# Shaping a nanobody against a bacterial integrase

A lone tryptophan, set among leucines on a group of strands, marks the site studied here on a bacterial integrase. The target sequence may represent just one domain of that protein.

Target sequence: MKLNARQVETAKPKDKAYKLADGGGLYLLVNTNGSRYWRLKYRFAGKEKLLALGVYPDVSLAVAVNDG

Starting nanobody: QVQLVESGGGLVQAGGSLRLSCAASGSISSIPYTGWYRQAPGKERELVAAIIENGRTMYADSVKGRFTISRDNAKNTVYLQMNSLKPEDTAVYYCNFVLRTRGDGPAPAGDYWGKGTPVTVSS

Folding the sequences together gives this model.
Amino acid sequence: MKLNARQVETAKPKDKAYKLADGGGLYLLVNTNGSRYWRLKYRFAGKEKLLALGVYPDVSLAVAVNDG
Amino acid sequence: QVQLVESGGGLVQAGGSLRLSCAASGSISSIPYTGWYRQAPGKERELVAAIIENGRTMYADSVKGRFTISRDNAKNTVYLQMNSLKPEDTAVYYCNFVLRTRGDGPAPAGDYWGKGTPVTVSS
């Protein structure tokens, strides 16, 4: 279940922070103030760990180039 | 005993290209995350590009379309192809591996960093 650019760009804040999953442990956190953060969830020694990757749109997913 | 070997930096004219390499050696069982970061004088270290275990890639907006991250899983090596270089790309570039070793090394994930490779882009 991979996010596309439109889903990320149009994600709107809600009353509580929420996550949009991309797959492989990668997700976009959408905060109540509209900030969007990329995070990677992975497992180490049976525990989940979380890596902060950066703020959308300063950091963004690579998308397939559309040669239209 | 993970060792990171970086190469490929240097001085280049604006508009030129460089290719950075970073190889991780040791008894490695998996690599959930690999990234390139950079730090210019007087600035904070910033993510430039990342690739995760399933192959998904991410880029800083300032380099998107000019830089390409790739990896060779057989060699545990990550590359950063830097095209159309600008003076504002001048920085020390660091590779970062989040990896697991055989025998369950005690270190938390995310803690293997290269020593840094200077890149200078002259106008």

Residues are numbered sequentially along each chain, not by an antibody scheme. Every structure and every effect on binding was computed rather than measured.

In the starting model, the binder's CDR2 lay across the target's Leu26, Trp38 and Leu40, and backbone hydrogen bonds joined the binder to target residues Asp58, Ser60 and Ala62. CDR1 met a patch of leucines, and CDR3 reached Tyr42 and Arg43 of the target. Each candidate was made from, and compared with, the best design so far, called the baseline. Mutations always refer to the binder.

## 1. R56T

Arg56 in CDR2 formed a salt bridge with the target's Asp22, hydrogen-bonded to its Leu3 backbone and packed against Leu61 and the like-charged Lys2. With R56T, predicted affinity was maintained, and the baseline stood.

Threonine hydrogen-bonded to Asp22 and packed against it and the target's Leu26, while binder Asn54 gained a backbone hydrogen bond to Lys2. These contacts, with relief from charge repulsion, may have offset the lost salt bridge.

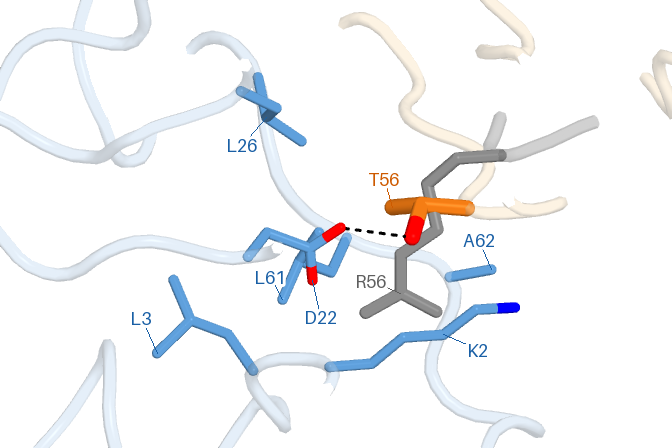
R56T near target Lys2, Leu3, Asp22 and Leu26, with the old side chain gray, the new one orange and target residues blue. Dashes in these pictures mark polar contacts in a single prediction; only those that persist from model to model count as bonds in the text.

## 2. R100K and G110Y

In CDR3, Arg100 hydrogen-bonded to the backbone of the target's Arg43, while Gly110 had no steady contact. The variant carrying R100K and G110Y was a weaker predicted binder than the baseline and was set aside.

It could not be placed reliably on the target. Lysine may have missed the hydrogen bond, or tyrosine may have disturbed a loop that needed glycine's flexibility.

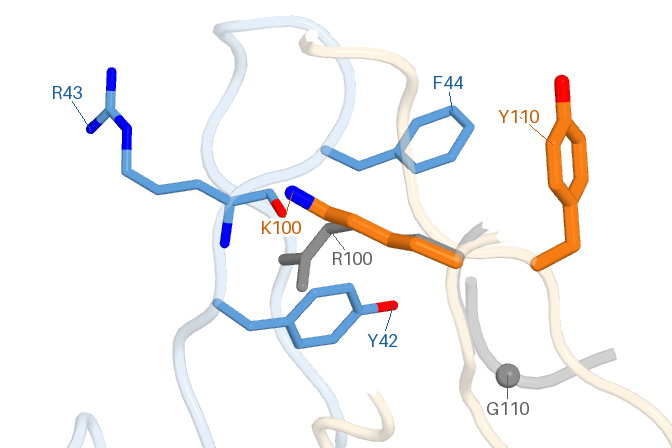
R100K and G110Y laid onto the baseline pose near target Tyr42, Arg43 and Phe44.

## 3. T57A

Thr57 in CDR2 made a backbone hydrogen bond with the target's Ala62. Predicted binding moved neither up nor down with T57A, so the baseline was retained.

Alanine kept the same bond, as expected of an interaction between main-chain atoms.

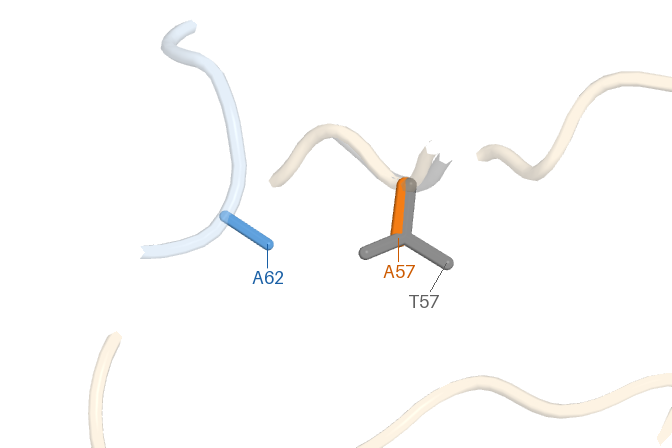
T57A beside target Ala62.

## 4. V98L and R100D

Val98 in CDR3 packed against the target's Tyr42, and Arg100 bonded to its Arg43 backbone. All told, the variant with V98L and R100D was predicted to bind no differently, and it was not adopted.

Leucine touched Tyr42 and reached the target's Leu51, while aspartate made no steady contact. Binder Lys64 also met target Val63. Either the Arg100 bond mattered little or the added packing compensated for it.

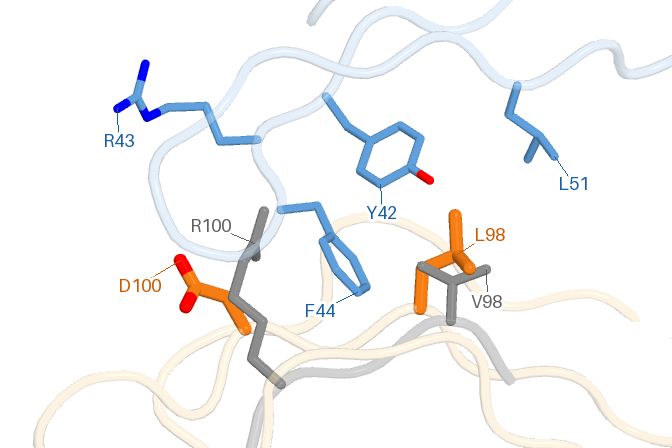
V98L and R100D near target Tyr42, Arg43, Phe44 and Leu51.

## 5. A107R

Ala107 in CDR3 had no steady contact with the target. The computed verdict on A107R was neutral, leaving the baseline in place.

The variant's position on the target was uncertain, however, so this was weak evidence that arginine was tolerated.

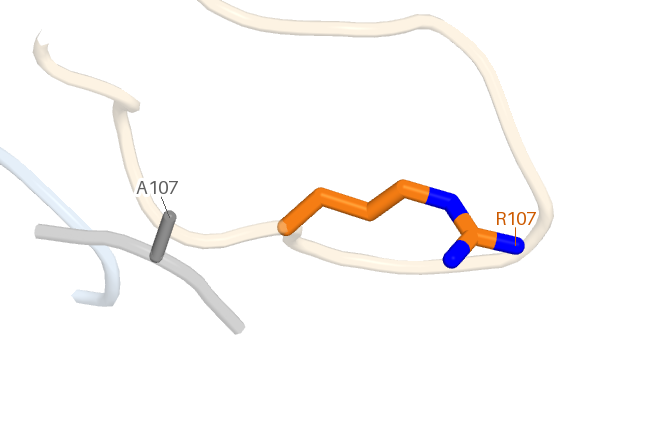
A107R laid onto the baseline pose, with no target residue close enough to be drawn.

## 6. Y33L and G110L

Tyr33 in CDR1 rested on the target's Leu40, Leu51 and Leu53, whereas Gly110 had no regular partner. With Y33L and G110L, predicted affinity worsened, and the pair was dropped.

No dependable pose emerged. Leucine is hydrophobic but may have covered the patch less well than a broad ring. Gly110 had also been replaced in candidate 2, so its loss was an equally plausible cause.

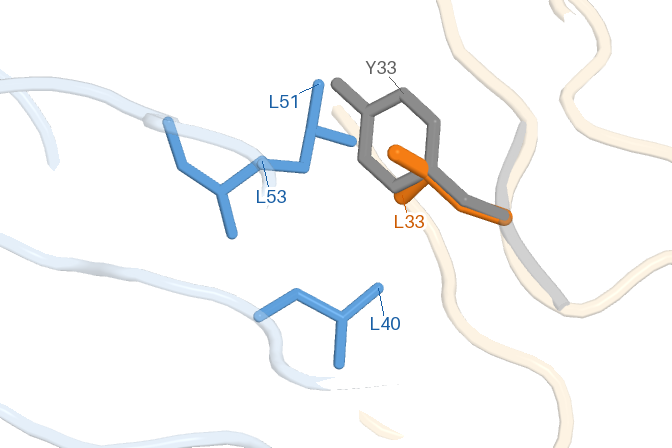
Y33L laid onto the baseline pose against target Leu40, Leu51 and Leu53.

## 7. Y59D and V98I

Tyr59 in CDR2 made a backbone hydrogen bond with the target's Ser60 and packed against its Ala62. Val98 touched target Tyr42. The variant carrying Y59D and V98I was a stronger predicted binder and became the baseline.

Aspartate kept the backbone bond but lost the Ala62 packing, and binder Met58 lost touch with target Leu61. Isoleucine remained on Tyr42, where its extra carbon may have improved the fit. The contacts did not clearly explain the gain, and neither mutation could be credited alone.

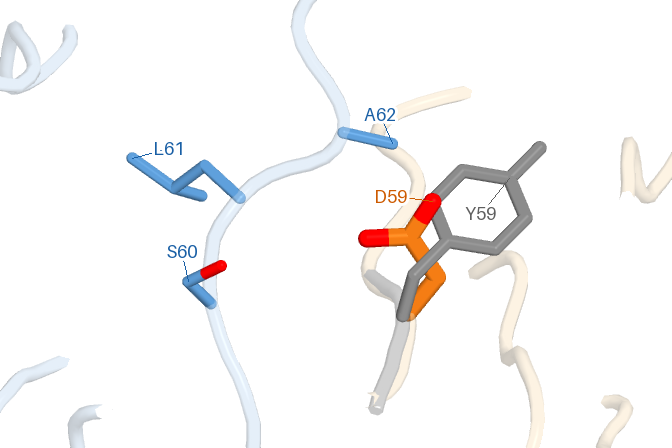
Y59D beside target Ser60, Leu61 and Ala62.

## 8. Y33F and D59Y

Tyr33 covered the target's leucine patch, and Asp59 bonded to its Ser60 backbone. Y33F removed a hydroxyl group, while D59Y restored the original tyrosine. Predicted binding moved downward, and the baseline stayed.

Phenylalanine covered the same leucines, Tyr59 regained target Ala62, and binder Met58 regained target Leu61. More contact thus did not mean a better design. The hydroxyl at position 33, the aspartate at 59, or both may have been useful.

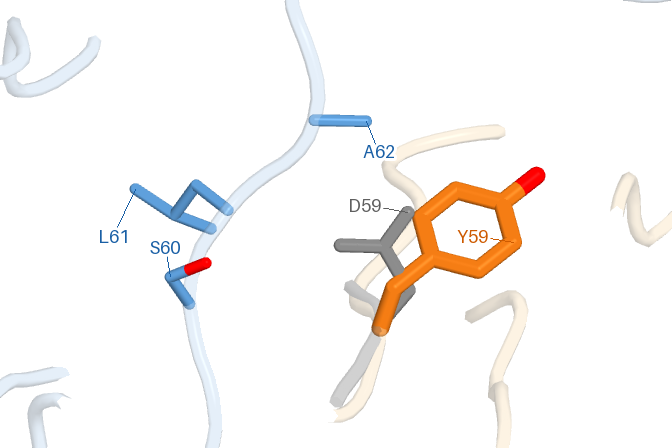
D59Y beside target Ser60, Leu61 and Ala62.

## 9. Y33R and I98L

Tyr33 lay on the target's Leu40, Leu51 and Leu53, and Ile98 on its Tyr42. Taken together, Y33R and I98L were predicted to make binding much weaker, and both were discarded.

The model gave no trustworthy pose. Since Leu98 had been tolerated in candidate 4, the likelier cause was arginine, whose charge would be costly to bury among leucines.

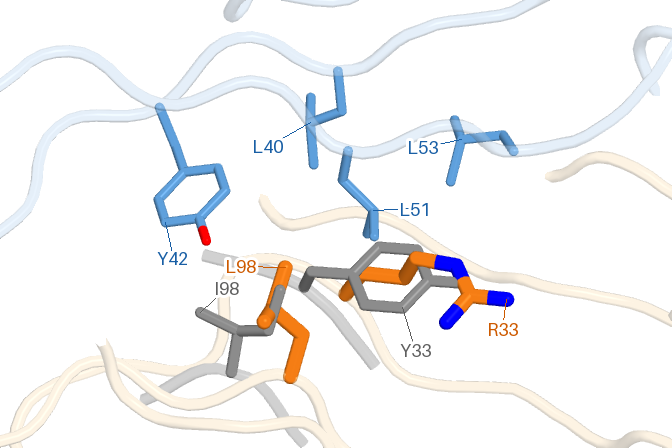
Y33R and I98L laid onto the baseline pose near target Leu40, Tyr42, Leu51 and Leu53.

## 10. R56S

Arg56 still paired with the target's Asp22, bonded to its Leu3 backbone and packed against Lys2 and Leu61. R56S came out as a predicted loss and was not kept.

Serine made only a hydrogen bond to Asp22. Threonine, tolerated on an earlier baseline, had also packed against Asp22 and Leu26. Its methyl group may have supplied compensation that serine could not.

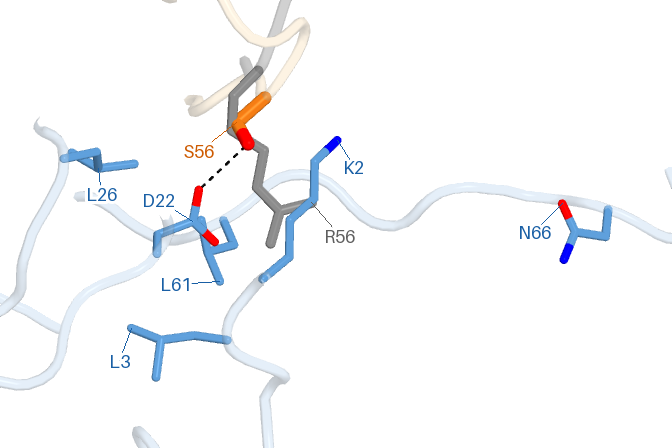
R56S near target Lys2, Leu3, Asp22 and Leu61.

## 11. T34R and T57A

Thr34 in CDR1 had no steady target contact, and Thr57 bonded to the backbone of target Ala62. With T34R and T57A, predicted affinity improved, and both entered the baseline.

Alanine kept the bond and now packed against the target's Ala62 and Ala64, while binder Arg56 lost contact with target Leu61. Arg34 found no steady partner. A small residue at 57 may have let the chains approach more closely, but T57A alone had been neutral, so Arg34 or the mutations adopted since then probably played a part.

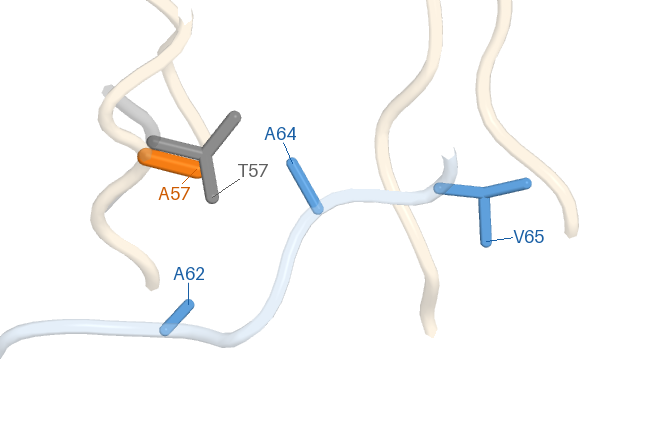
T57A near target Ala62, Ala64 and Val65.

## 12. R56I and M58T

Arg56 held the target's Asp22 and Leu3, while Met58 in CDR2 packed against its Leu26, Trp38, Val59 and Ser60. The variant with R56I and M58T was a far weaker predicted binder, and the baseline was unchanged.

Its pose could not be established. Isoleucine cannot offer Asp22 a side-chain hydrogen bond, and threonine is short and polar for the hollow beside Trp38. Either could have contributed.

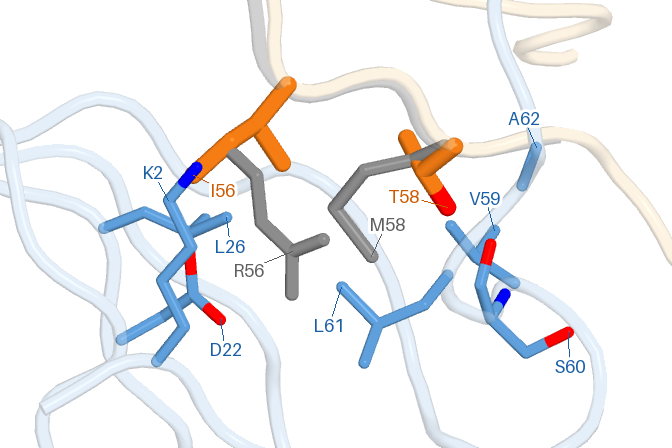
R56I and M58T laid onto the baseline pose near target Asp22, Leu26, Val59 and Ser60.

## 13. I52L and L99Y

Ile52 in CDR2 packed against the target's Leu26 and Leu40, and Leu99 in CDR3 only grazed its Phe44. Predicted binding showed no clear shift with I52L and L99Y, and neither was carried forward.

Leucine kept isoleucine's partners, and tyrosine likewise only brushed Phe44, where binder Pro106 took over from Ala109. The similar packing was consistent with the similar result.

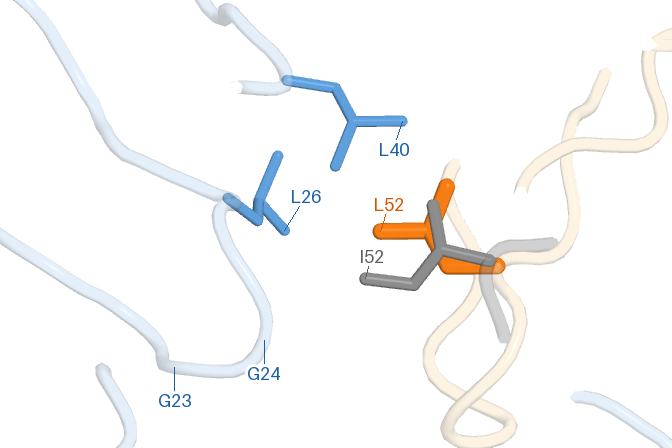
I52L near target Gly23, Gly24, Leu26 and Leu40.

## 14. M58L

Met58 lay against the target's Leu26, Trp38, Val59 and Ser60. On balance, the M58L variant was predicted to bind more strongly, and it became the baseline.

Leucine gave up Leu26, kept the other partners and added the target's Leu53 and Leu61. Its branched, less flexible side chain probably filled this hydrophobic hollow better. Here the gain belonged to a single mutation.

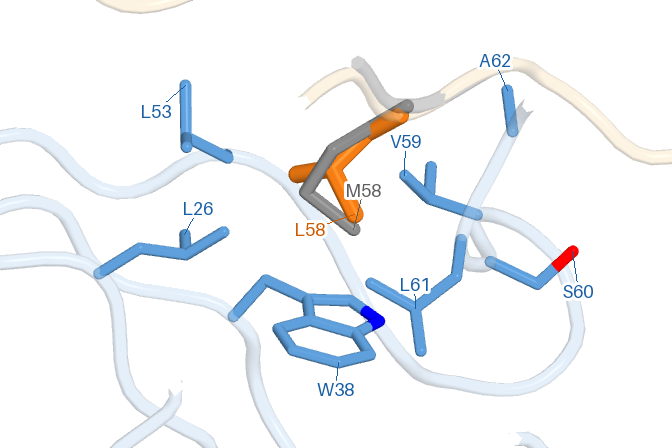
M58L among target Leu26, Trp38, Leu53, Val59 and Leu61.

## 15. I52Y

Ile52 sat on the target's Leu26 and Leu40. The computed verdict on I52Y was a large loss, and isoleucine was retained.

Tyrosine hydrogen-bonded to target Asp22 and still touched Leu26, but left Leu40. Binder Glu53 and Arg56 gained packing on target Gly24 and Asp22, respectively. The ring was probably too large for a space that suited isoleucine or leucine, and the new contacts did not repay the cost.

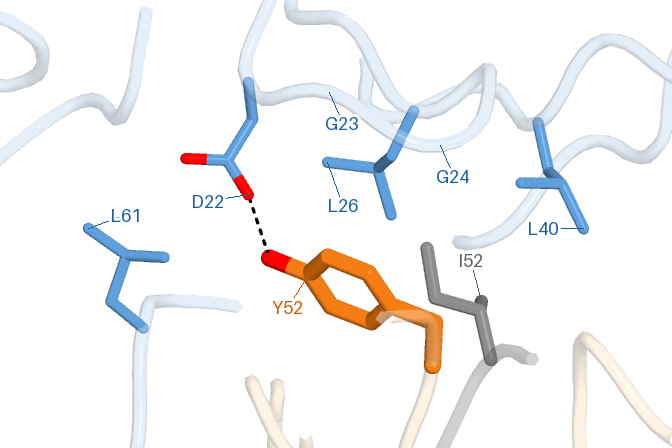
I52Y near target Asp22, Gly24, Leu26 and Leu40.

## 16. Y33F and L58Y

Tyr33 covered the target's leucine patch, and Leu58 touched its Trp38, Leu53, Val59, Ser60 and Leu61. With Y33F and L58Y, predicted affinity worsened sharply, and the baseline held.

Phenylalanine kept the same partners. Tyr58 lost Val59, gained target Leu26 and hydrogen-bonded to target Asp22. Crowding by its ring was a plausible cause, although Y33F had also appeared in the weaker candidate 8 and may have shared the blame.

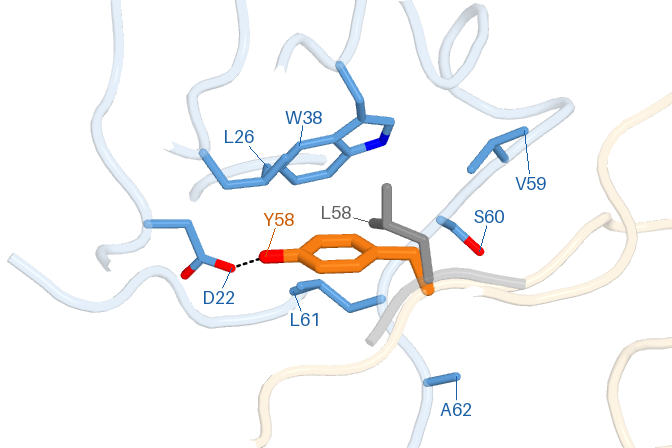
L58Y near target Asp22, Leu26, Trp38, Val59 and Leu61.

## The resulting design

The best design was candidate 14, which carried T34R, T57A, M58L, Y59D and V98I.

Final sequence: QVQLVESGGGLVQAGGSLRLSCAASGSISSIPYRGWYRQAPGKERELVAAIIENGRALDADSVKGRFTISRDNAKNTVYLQMNSLKPEDTAVYYCNFILRTRGDGPAPAGDYWGKGTPVTVSS

It was predicted to bind far better than the starting nanobody, and its interface was modelled with confidence. Binder framework residues Ile69, Ser70 and Arg71 also engaged the target's loop from Val65 to Asp67, largely through hydrogen bonds, though no single mutation could be credited with this.

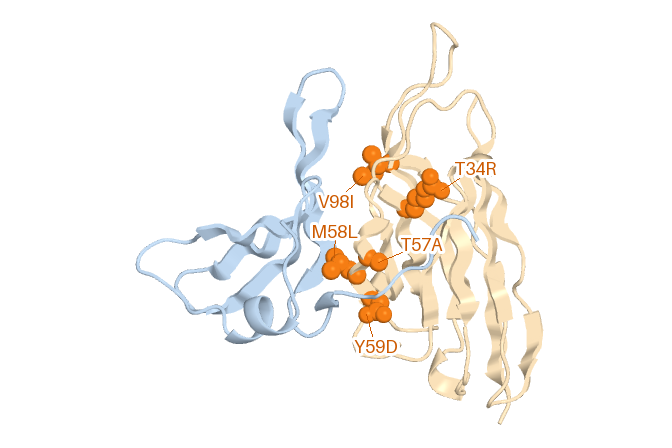
The final complex, with the target pale blue, the binder pale orange and the side chains that differ from the start as orange spheres.

## What this target wants from a binder

The predictions favor a hydrophobic core built from binder positions 33, 52 and 58. Leucine suited position 58, beside the target's Trp38, and isoleucine or leucine suited 52, against its Leu26 and Leu40. Tyrosine remained the choice at 33, over the leucine patch, although its replacements were tested only alongside other mutations.

Around this core, the models favor arginine at 56 facing target Asp22, with threonine a possible substitute, and an aliphatic residue at 98 against target Tyr42. Binder positions 57, 59 and 61 should preserve their backbone bonds to the target's Ala62, Ser60 and Asp58. Ala57, Asp59, Ile98 and Arg34 all arrived in favorable pairs, so their separate contributions remained uncertain.

The predictions argue against tyrosine at 52 and serine at 56. More tentatively, they disfavor a charge at 33, tyrosine or threonine at 58, and replacement of Gly110. A new hydrogen bond to the target's Asp22 did not rescue candidates that altered the hydrophobic core.